The target was the molybdopterin synthase sulfur carrier subunit from Alcaligenaceae.

Target sequence: MPRQETNVANPATITVLYFAQVAELTGQRHESCPFDAPITGSDWLAQLEARFPQLAPVTRLKLAVNQYHVPHDTLIQPGDEVAVFEPVTGG

Starting minibinder: QPPFTMREHQDLFDRLTEEYKKGGITSEEAYRRLESAFKSRVEDEELIEVYKEIAESDIEYLERLR

Predicted starting complex, target first:
Amino acid sequence: MPRQETNVANPATITVLYFAQVAELTGQRHESCPFDAPITGSDWLAQLEARFPQLAPVTRLKLAVNQYHVPHDTLIQPGDEVAVFEPVTGG
Amino acid sequence: QPPFTMREHQDLFDRLTEEYKKGGITSEEAYRRLESAFKSRVEDEELIEVYKEIAESDIEYLERLR
Repeated sequence: MPRQETNVANPATITVLYFAQVAELTGQRHESCPFDAPITGSDWLAQLEARFPQLAPVTRLKLAVNQYHVPHDTLIQPGDEVAVFEPVTGG
Repeated sequence: QPPFTMREHQDLFDRLTEEYKKGGITSEEAYRRLESAFKSRVEDEELIEVYKEIAESDIEYLERLR
């Protein structure tokens, strides 16, 4: 646990950034979401899919947490910035 | 100089999308402009790779728009 007490208070939200087609399908480029306890990216993507069924299957989507690419089993925590984008397919 | 942010990436991509739709740039040029922006302002090699992956994904989407 970090000892930073002023800048890492748990604000009970995450900031989500949606790129390209994800932004089109969700109708927004970003949002602040209620988020009061850590869950895995997999569990979070399932929640996102429930809100936006057109994103299915969400297992295809990529996540970056605090700007770093992460696997889906990474814990997302309150206060995180989560970017959601599509995989590159042309390769 | 302020760090490049993912929000700035989104804003730049939106502008490039408009130029692409008008036929003013190719998808290859759109990619080069995205890359130039983050490479000039991001120092962390690991972050550069993340922005590169997002930019490549963005360009694939752009090409689907025709």

All structures and outcomes here came from a prediction model rather than from measurements, so real binding may differ.

## Variant 1: E56P/E60A/R64P

With E56P/E60A/R64P, predicted affinity decreased sharply from that of the starting design, which remained the incumbent. In the binder's third helix, Glu56 and Glu60 had lain against the target's Val88–Gly90 tail, while Arg64 bonded to its Gln21 and Glu86. None of the replacements kept a lasting contact. Proline cannot donate a backbone hydrogen bond, so two of them probably also disrupted the helix.

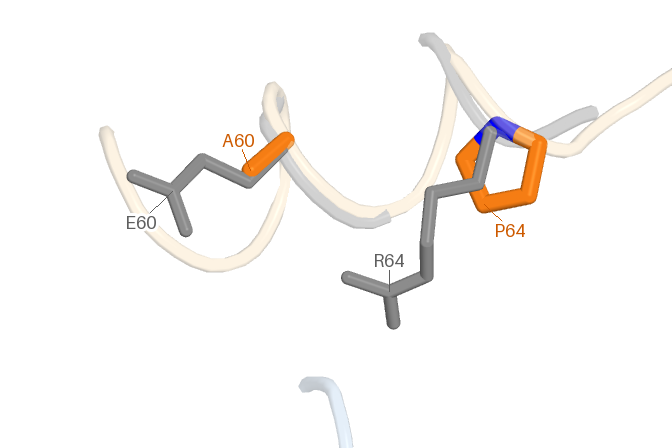
E60A and R64P, with the old binder overlaid on the new pose, old side chains in gray and new in orange; target residues, blue elsewhere, are too distant to appear. Only one of the repeated predictions is pictured each time, with dashes for its possible hydrogen bonds; some don't hold up in repeat predictions, and the text doesn't count them.

## Variant 2: D11Y/D58V/Y61L

D11Y/D58V/Y61L underperformed the incumbent by a wide margin in silico, and the model could not place it reliably. The binder's Asp11 had formed a salt bridge with target Arg29, and its Tyr61 had rested on target Ala20 and Gln21 while hydrogen bonding to Glu24. Binder Asp58 had only grazed the target. Removing three polar groups may have been costly, but their effects could not be separated.

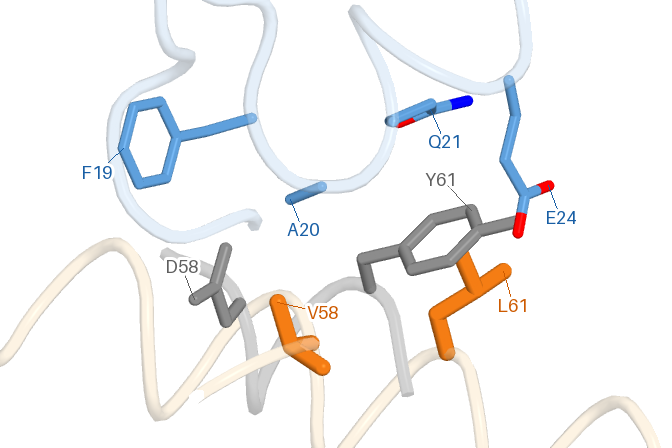
Y61L and D58V beside target Phe19, Ala20, Gln21 and Glu24.

## Variant 3: M6D/E46V/E53A

By the model, M6D/E46V/E53A was far less likely to bind, and no dependable binding mode emerged. Met6, in the binder's first helix, had nestled among target Leu17, Phe19, Gln67 and Ala83. Burying a charged aspartate in this largely hydrophobic patch was a plausible cause, although the binder's Glu46, against target Tyr68, and its Glu53, paired with target Lys62, were replaced too.

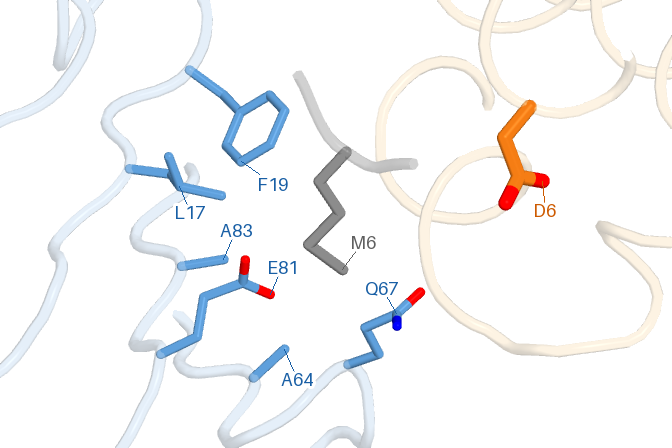
M6D, overlaid on the earlier pose, with target Leu17, Phe19, Gln67 and Ala83.

## Variant 4: E53N/D58V/E60L

Predicted affinity decreased steeply with E53N/D58V/E60L. On the binder's third helix, Asn53 lost the salt bridge to target Lys62. Binder Leu60 still touched target Val88 but could not hydrogen bond to Thr89 or Gly90, and binder Val58 merely brushed target Ala20. The binder's His9 also left target Phe19. Which change mattered most was unclear.

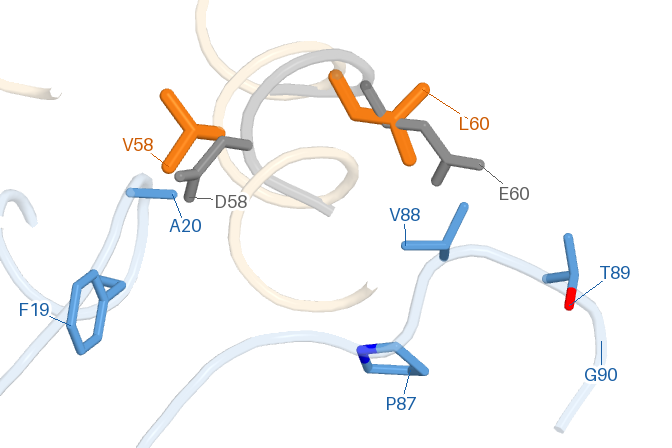
E60L and D58V near target Phe19, Ala20 and Pro87 through Gly90.

## Variant 5: M6W/L47S/Y61R

M6W/L47S/Y61R underperformed in silico. The binder's Trp6 reached more target residues than methionine had, its Ser47 traded packing for a hydrogen bond to the target's Gln67 backbone, and its Arg61 paired with target Glu24. Elsewhere, however, contacts with target Tyr68, Glu86 and Val88 disappeared. The new side chains may have gained local contacts at the expense of overall fit.

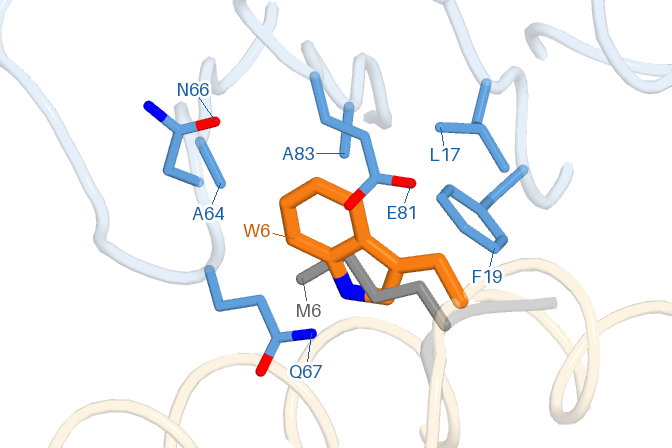
M6W among target Leu17, Phe19, Ala64, Gln67, Glu81 and Ala83.

## Variant 6: K39R/L47K/Y51F

K39R/L47K/Y51F outperformed the starting design in silico and became the incumbent. The binder's Lys47 lay against target Gln67 and Tyr68 as leucine had, presumably through its long hydrocarbon stem. Its Phe51, lacking tyrosine's hydroxyl, packed against target Gln67 instead of hydrogen bonding to it, and its Glu53 gained a hydrogen bond to target His69. Arg39, on the binder's second helix, made no persistent contact. A better seat on the target's Gln67–His69 loop could explain the gain, though no mutation was tested alone.

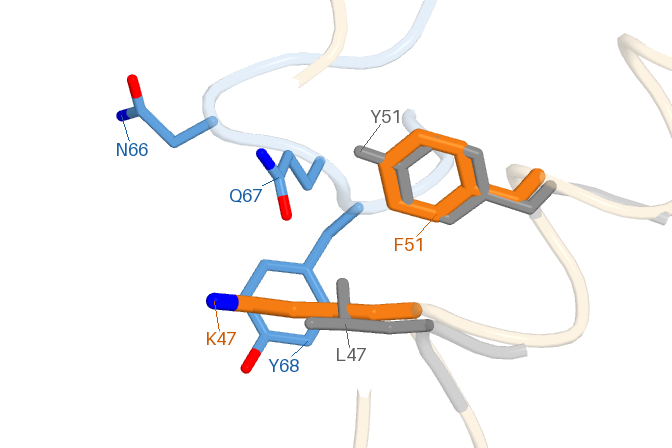
L47K and Y51F beside target Asn66, Gln67 and Tyr68.

## Variant 7: R7W/Q10V/K47I

The model judged R7W/Q10V/K47I less likely to bind than the new incumbent. The binder's Gln10 had hydrogen bonded to the target backbone at Tyr18 and Arg29, which a valine side chain cannot do. Binder Trp7 spread over target Thr15, Leu17 and His30 but lost arginine's hydrogen bond to His30, while binder Ile47 kept lysine's contacts. The added hydrophobic surface apparently did not repay the lost bonds.

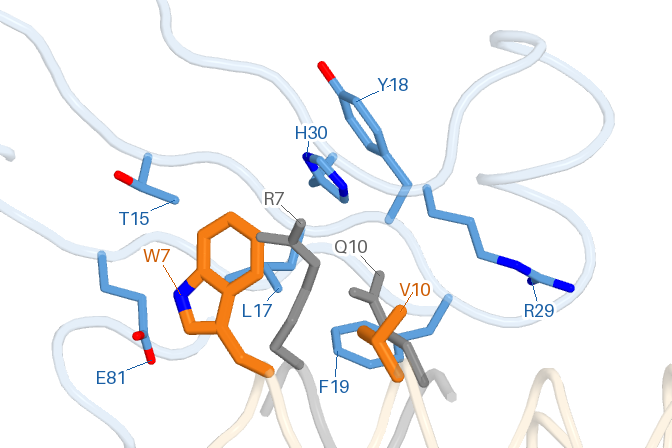
Q10V and R7W with target Thr15, Leu17, Tyr18, Phe19, Arg29 and His30.

## Variant 8: E43A/V50A/E53D

Predicted affinity increased with E43A/V50A/E53D, and all three mutations were carried forward. The binder's Ala50 stayed against target Tyr68 and His69 but no longer reached Gln67. Its Asp53 kept the contacts with target His69 and Phe85 while giving up the salt bridge to Lys62. Binder position 43, in a loop, had no stable contact before or after. Shorter side chains may have fitted more comfortably, but the contacts alone did not explain the gain.

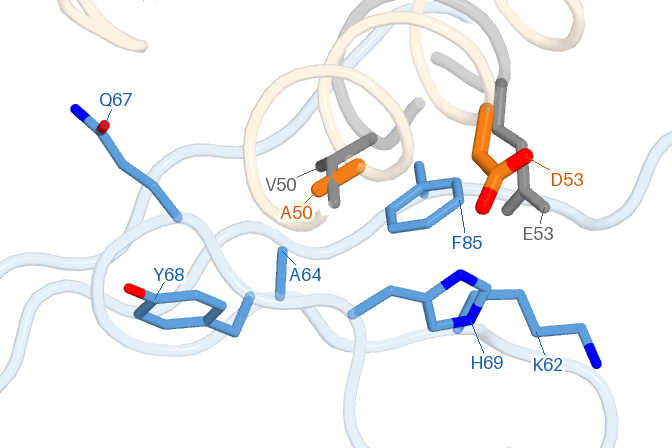
E53D and V50A facing target Lys62, Gln67, Tyr68, His69 and Phe85.

## Variant 9: K22A/I48R/E56R

K22A/I48R/E56R left predicted affinity essentially unchanged, so the incumbent stayed. Binder positions 22 and 48 did not engage the target in either form. The binder's Arg56 leaned on target Val88, which glutamate had only skimmed, while its Asp44 stopped packing against target Tyr68. These shifts either mattered little or canceled out.

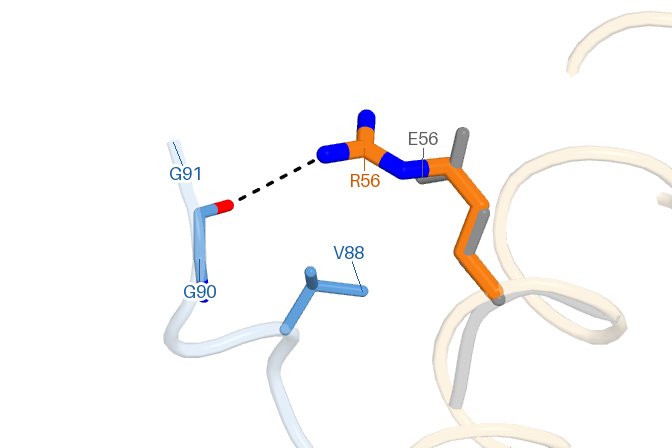
E56R near target Val88, Gly90 and Gly91.

## Variant 10: M6Y/E46M/I54F

In silico, M6Y/E46M/I54F greatly underperformed the incumbent, and its position on the target was uncertain. The binder's Met6 and Ile54 had both touched target Phe19, with Ile54 also meeting target Phe85. Two rigid aromatic rings may have crowded this shared space, though replacing the binder's Glu46 beside target Tyr68 could have contributed.

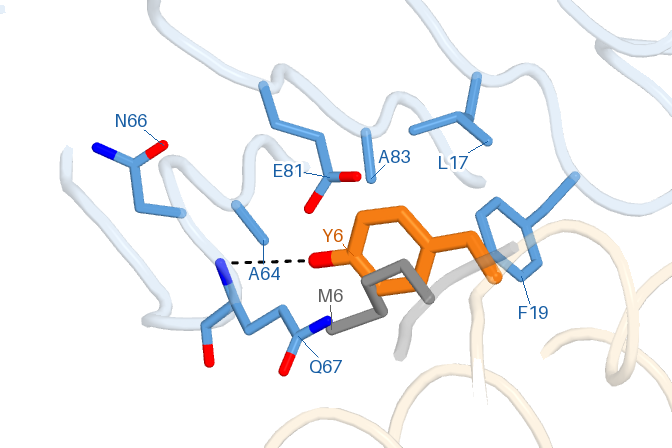
M6Y with target Leu17, Phe19, Gln67, Glu81 and Ala83.

## Variant 11: D14E/G24R/E60A

By the model, D14E/G24R/E60A was about as likely to bind as the incumbent, and it was not adopted. The binder's Glu14 preserved the salt bridge to target Arg29, and its loop residue Arg24 found no regular partner. Binder Ala60 lost all of glutamate's contacts with the target's Val88–Gly90 tail. Those contacts therefore seemed dispensable, which pointed to the prolines as the larger problem in variant 1.

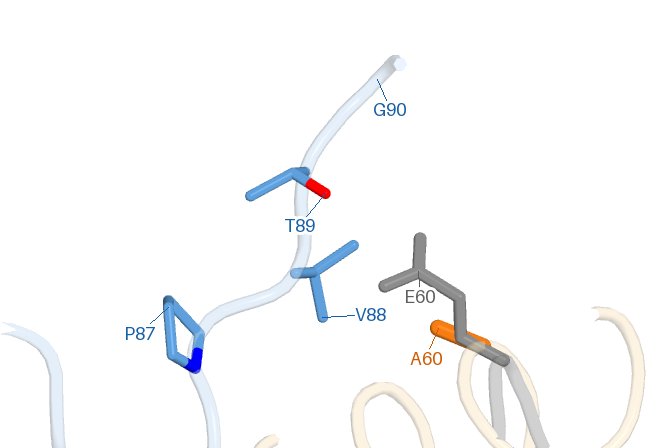
E60A beside target Pro87, Val88, Thr89 and Gly90.

## Variant 12: Q10H/K47H/D53N

Q10H/K47H/D53N brought a large decrease in predicted affinity. Yet all three new side chains retained their predecessors' contacts, and binder His47 added a hydrogen bond to target Tyr68. The losses lay elsewhere: binder Asp44 let go of target Tyr68, and binder Met6 of target Glu81. The contacts did not readily account for so large a drop.

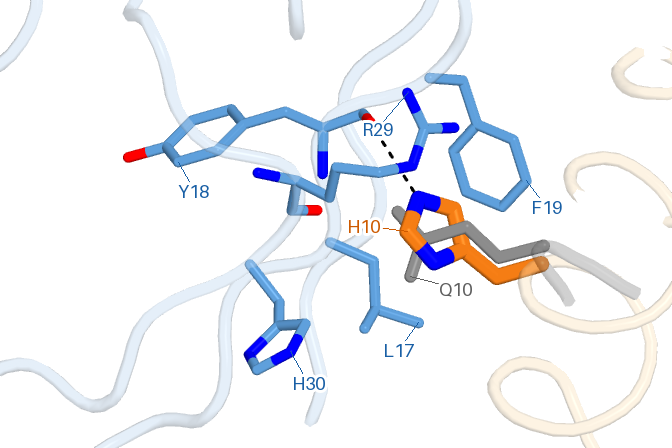
Q10H with target Leu17, Tyr18, Phe19, Arg29 and His30.

## Variant 13: A50T/E60Y/R64Q

A50T/E60Y/R64Q was less likely to bind, according to the model. The binder's Thr50 added hydrogen bonds to the target backbone at Gln67 and His69, but its Tyr60 hardly reached the target's tail, and its Gln64 lost arginine's bonds to target Gln21 and Glu86. Since variant 11 had tolerated losing the tail contacts, removing Arg64 was a reasonable suspect, though an unproven one.

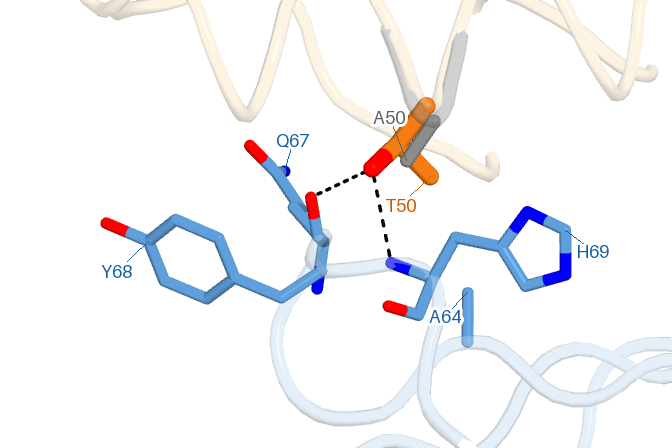
A50T next to target Ala64, Gln67, Tyr68 and His69.

## Variant 14: K47H/F51S/S57E

With K47H/F51S/S57E, the binder underperformed heavily in silico. Its Ser57 had hydrogen bonded to the backbone of target Glu86, whereas glutamate brought a negative charge close to that acidic residue. The salt bridge from binder Arg64 to the same residue also vanished. Repulsion probably contributed, but binder Ser51 also lost touch with target Gln67, and K47H had already appeared in one steep decline.

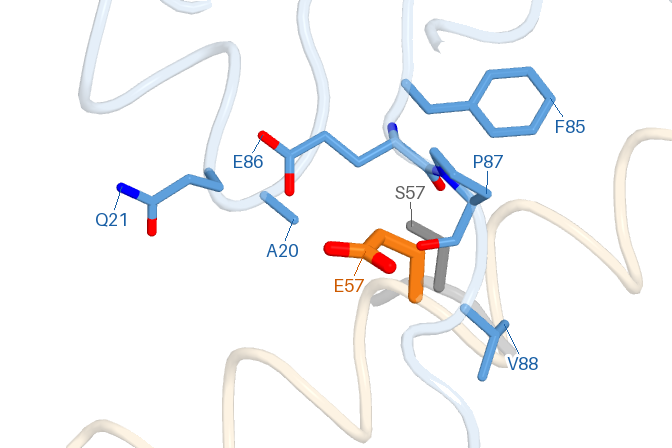
S57E near target Ala20, Gln21 and Phe85 through Val88.

## Variant 15: D14E/A50V/D58E

D14E/A50V/D58E roughly matched the incumbent in silico and did not replace it. The binder's Glu14 again paired with target Arg29, and its Glu58 remained at the fringe of the interface. Restoring binder Val50 added contacts with target Ala64 and Gln67 for no net benefit, suggesting that either alanine or valine could serve there.

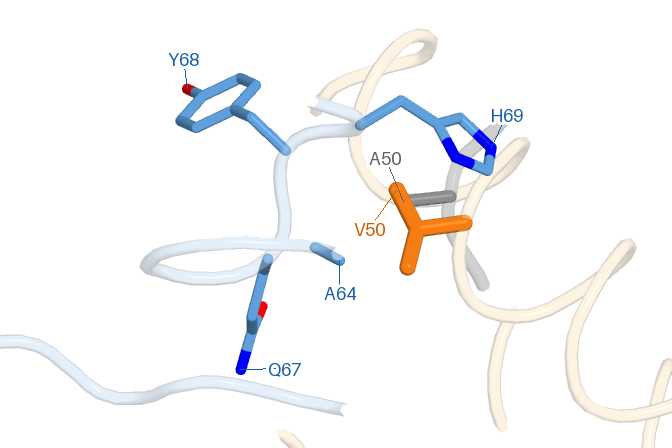
A50V against target Ala64, Gln67, Tyr68 and His69.

## Variant 16: F4M/Q10V/D53T

Predicted affinity decreased with F4M/Q10V/D53T. The backbone of binder Met4 gained a hydrogen bond to target Gln67, but binder Val10 again forfeited those to the target backbone at Tyr18 and Arg29. The binder's Thr53 kept target Phe85 and lost His69. This second decline with Q10V supported a role for glutamine's hydrogen bonds, although other mutations came with it both times.

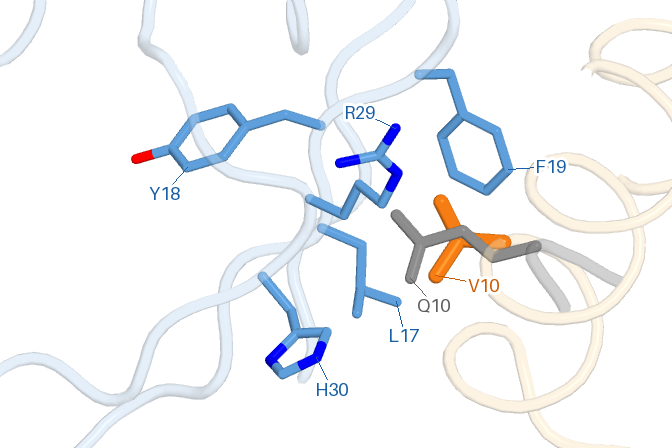
Q10V beside target Leu17, Tyr18, Phe19, Arg29 and His30.

## Variant 17: D14E/D53V/I54V

D14E/D53V/I54V made no appreciable difference to predicted affinity, and the incumbent stood. The binder's Val53 rested on target His69 and Phe85 without a hydrogen bond, its Val54 still reached target Phe19 and Phe85, and its Glu14 held target Arg29. Packing thus appeared able to stand in for charge at binder position 53.

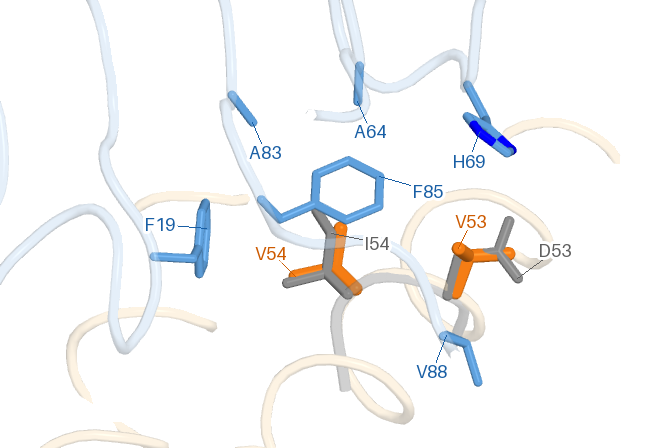
D53V and I54V with target Phe19, His69, Ala83 and Phe85.

## The resulting design

The best design was variant 8, which carried K39R/E43A/L47K/V50A/Y51F/E53D. By the model, it was far more likely to bind than the starting design, and its interface was predicted with confidence.

Final sequence: QPPFTMREHQDLFDRLTEEYKKGGITSEEAYRRLESAFRSRVADEEKIEAFKDIAESDIEYLERLR

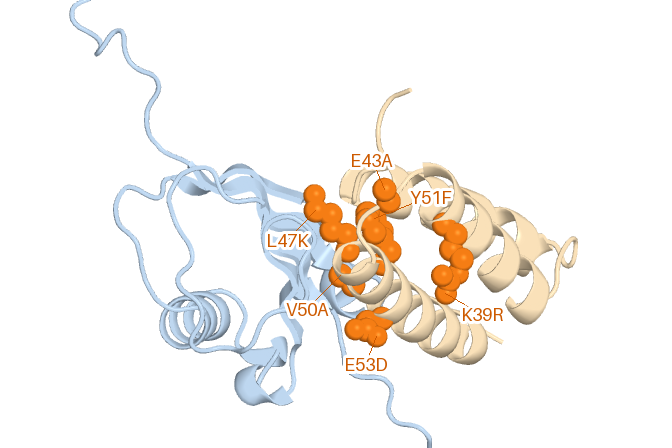
The final complex, with the target in pale blue, the binder in pale orange and side chains that differ from the start as orange spheres.

## What this target wants

The predictions favored two binder helices meeting over target Phe19, with moderately sized hydrophobic side chains: methionine at binder position 6 and isoleucine or valine at 54. Polar contacts flanked this center. Binder Gln10 bonded to the target backbone, Arg7 to target His30, and aspartate or glutamate at 14 to target Arg29. On the third helix, the binder's Ser57, Tyr61 and Arg64 together engaged the target's Gln21, Glu24 and Glu86.

Along the target's Gln67–His69 loop, the model preferred a binder with Lys47, Phe51, alanine or valine at 50, and aspartate or valine at 53. Contacts with the target's tail appeared optional.

Because mutations came in groups, the warnings are inferences. The predictions disfavored binders with prolines in the third helix, a charge or aromatic ring at 6, phenylalanine at 54, or an acid at 57. Every variant with Val10, His47, Asn53 or Val58 in the binder also underperformed in silico, and extra contacts alone did not reliably raise predicted affinity.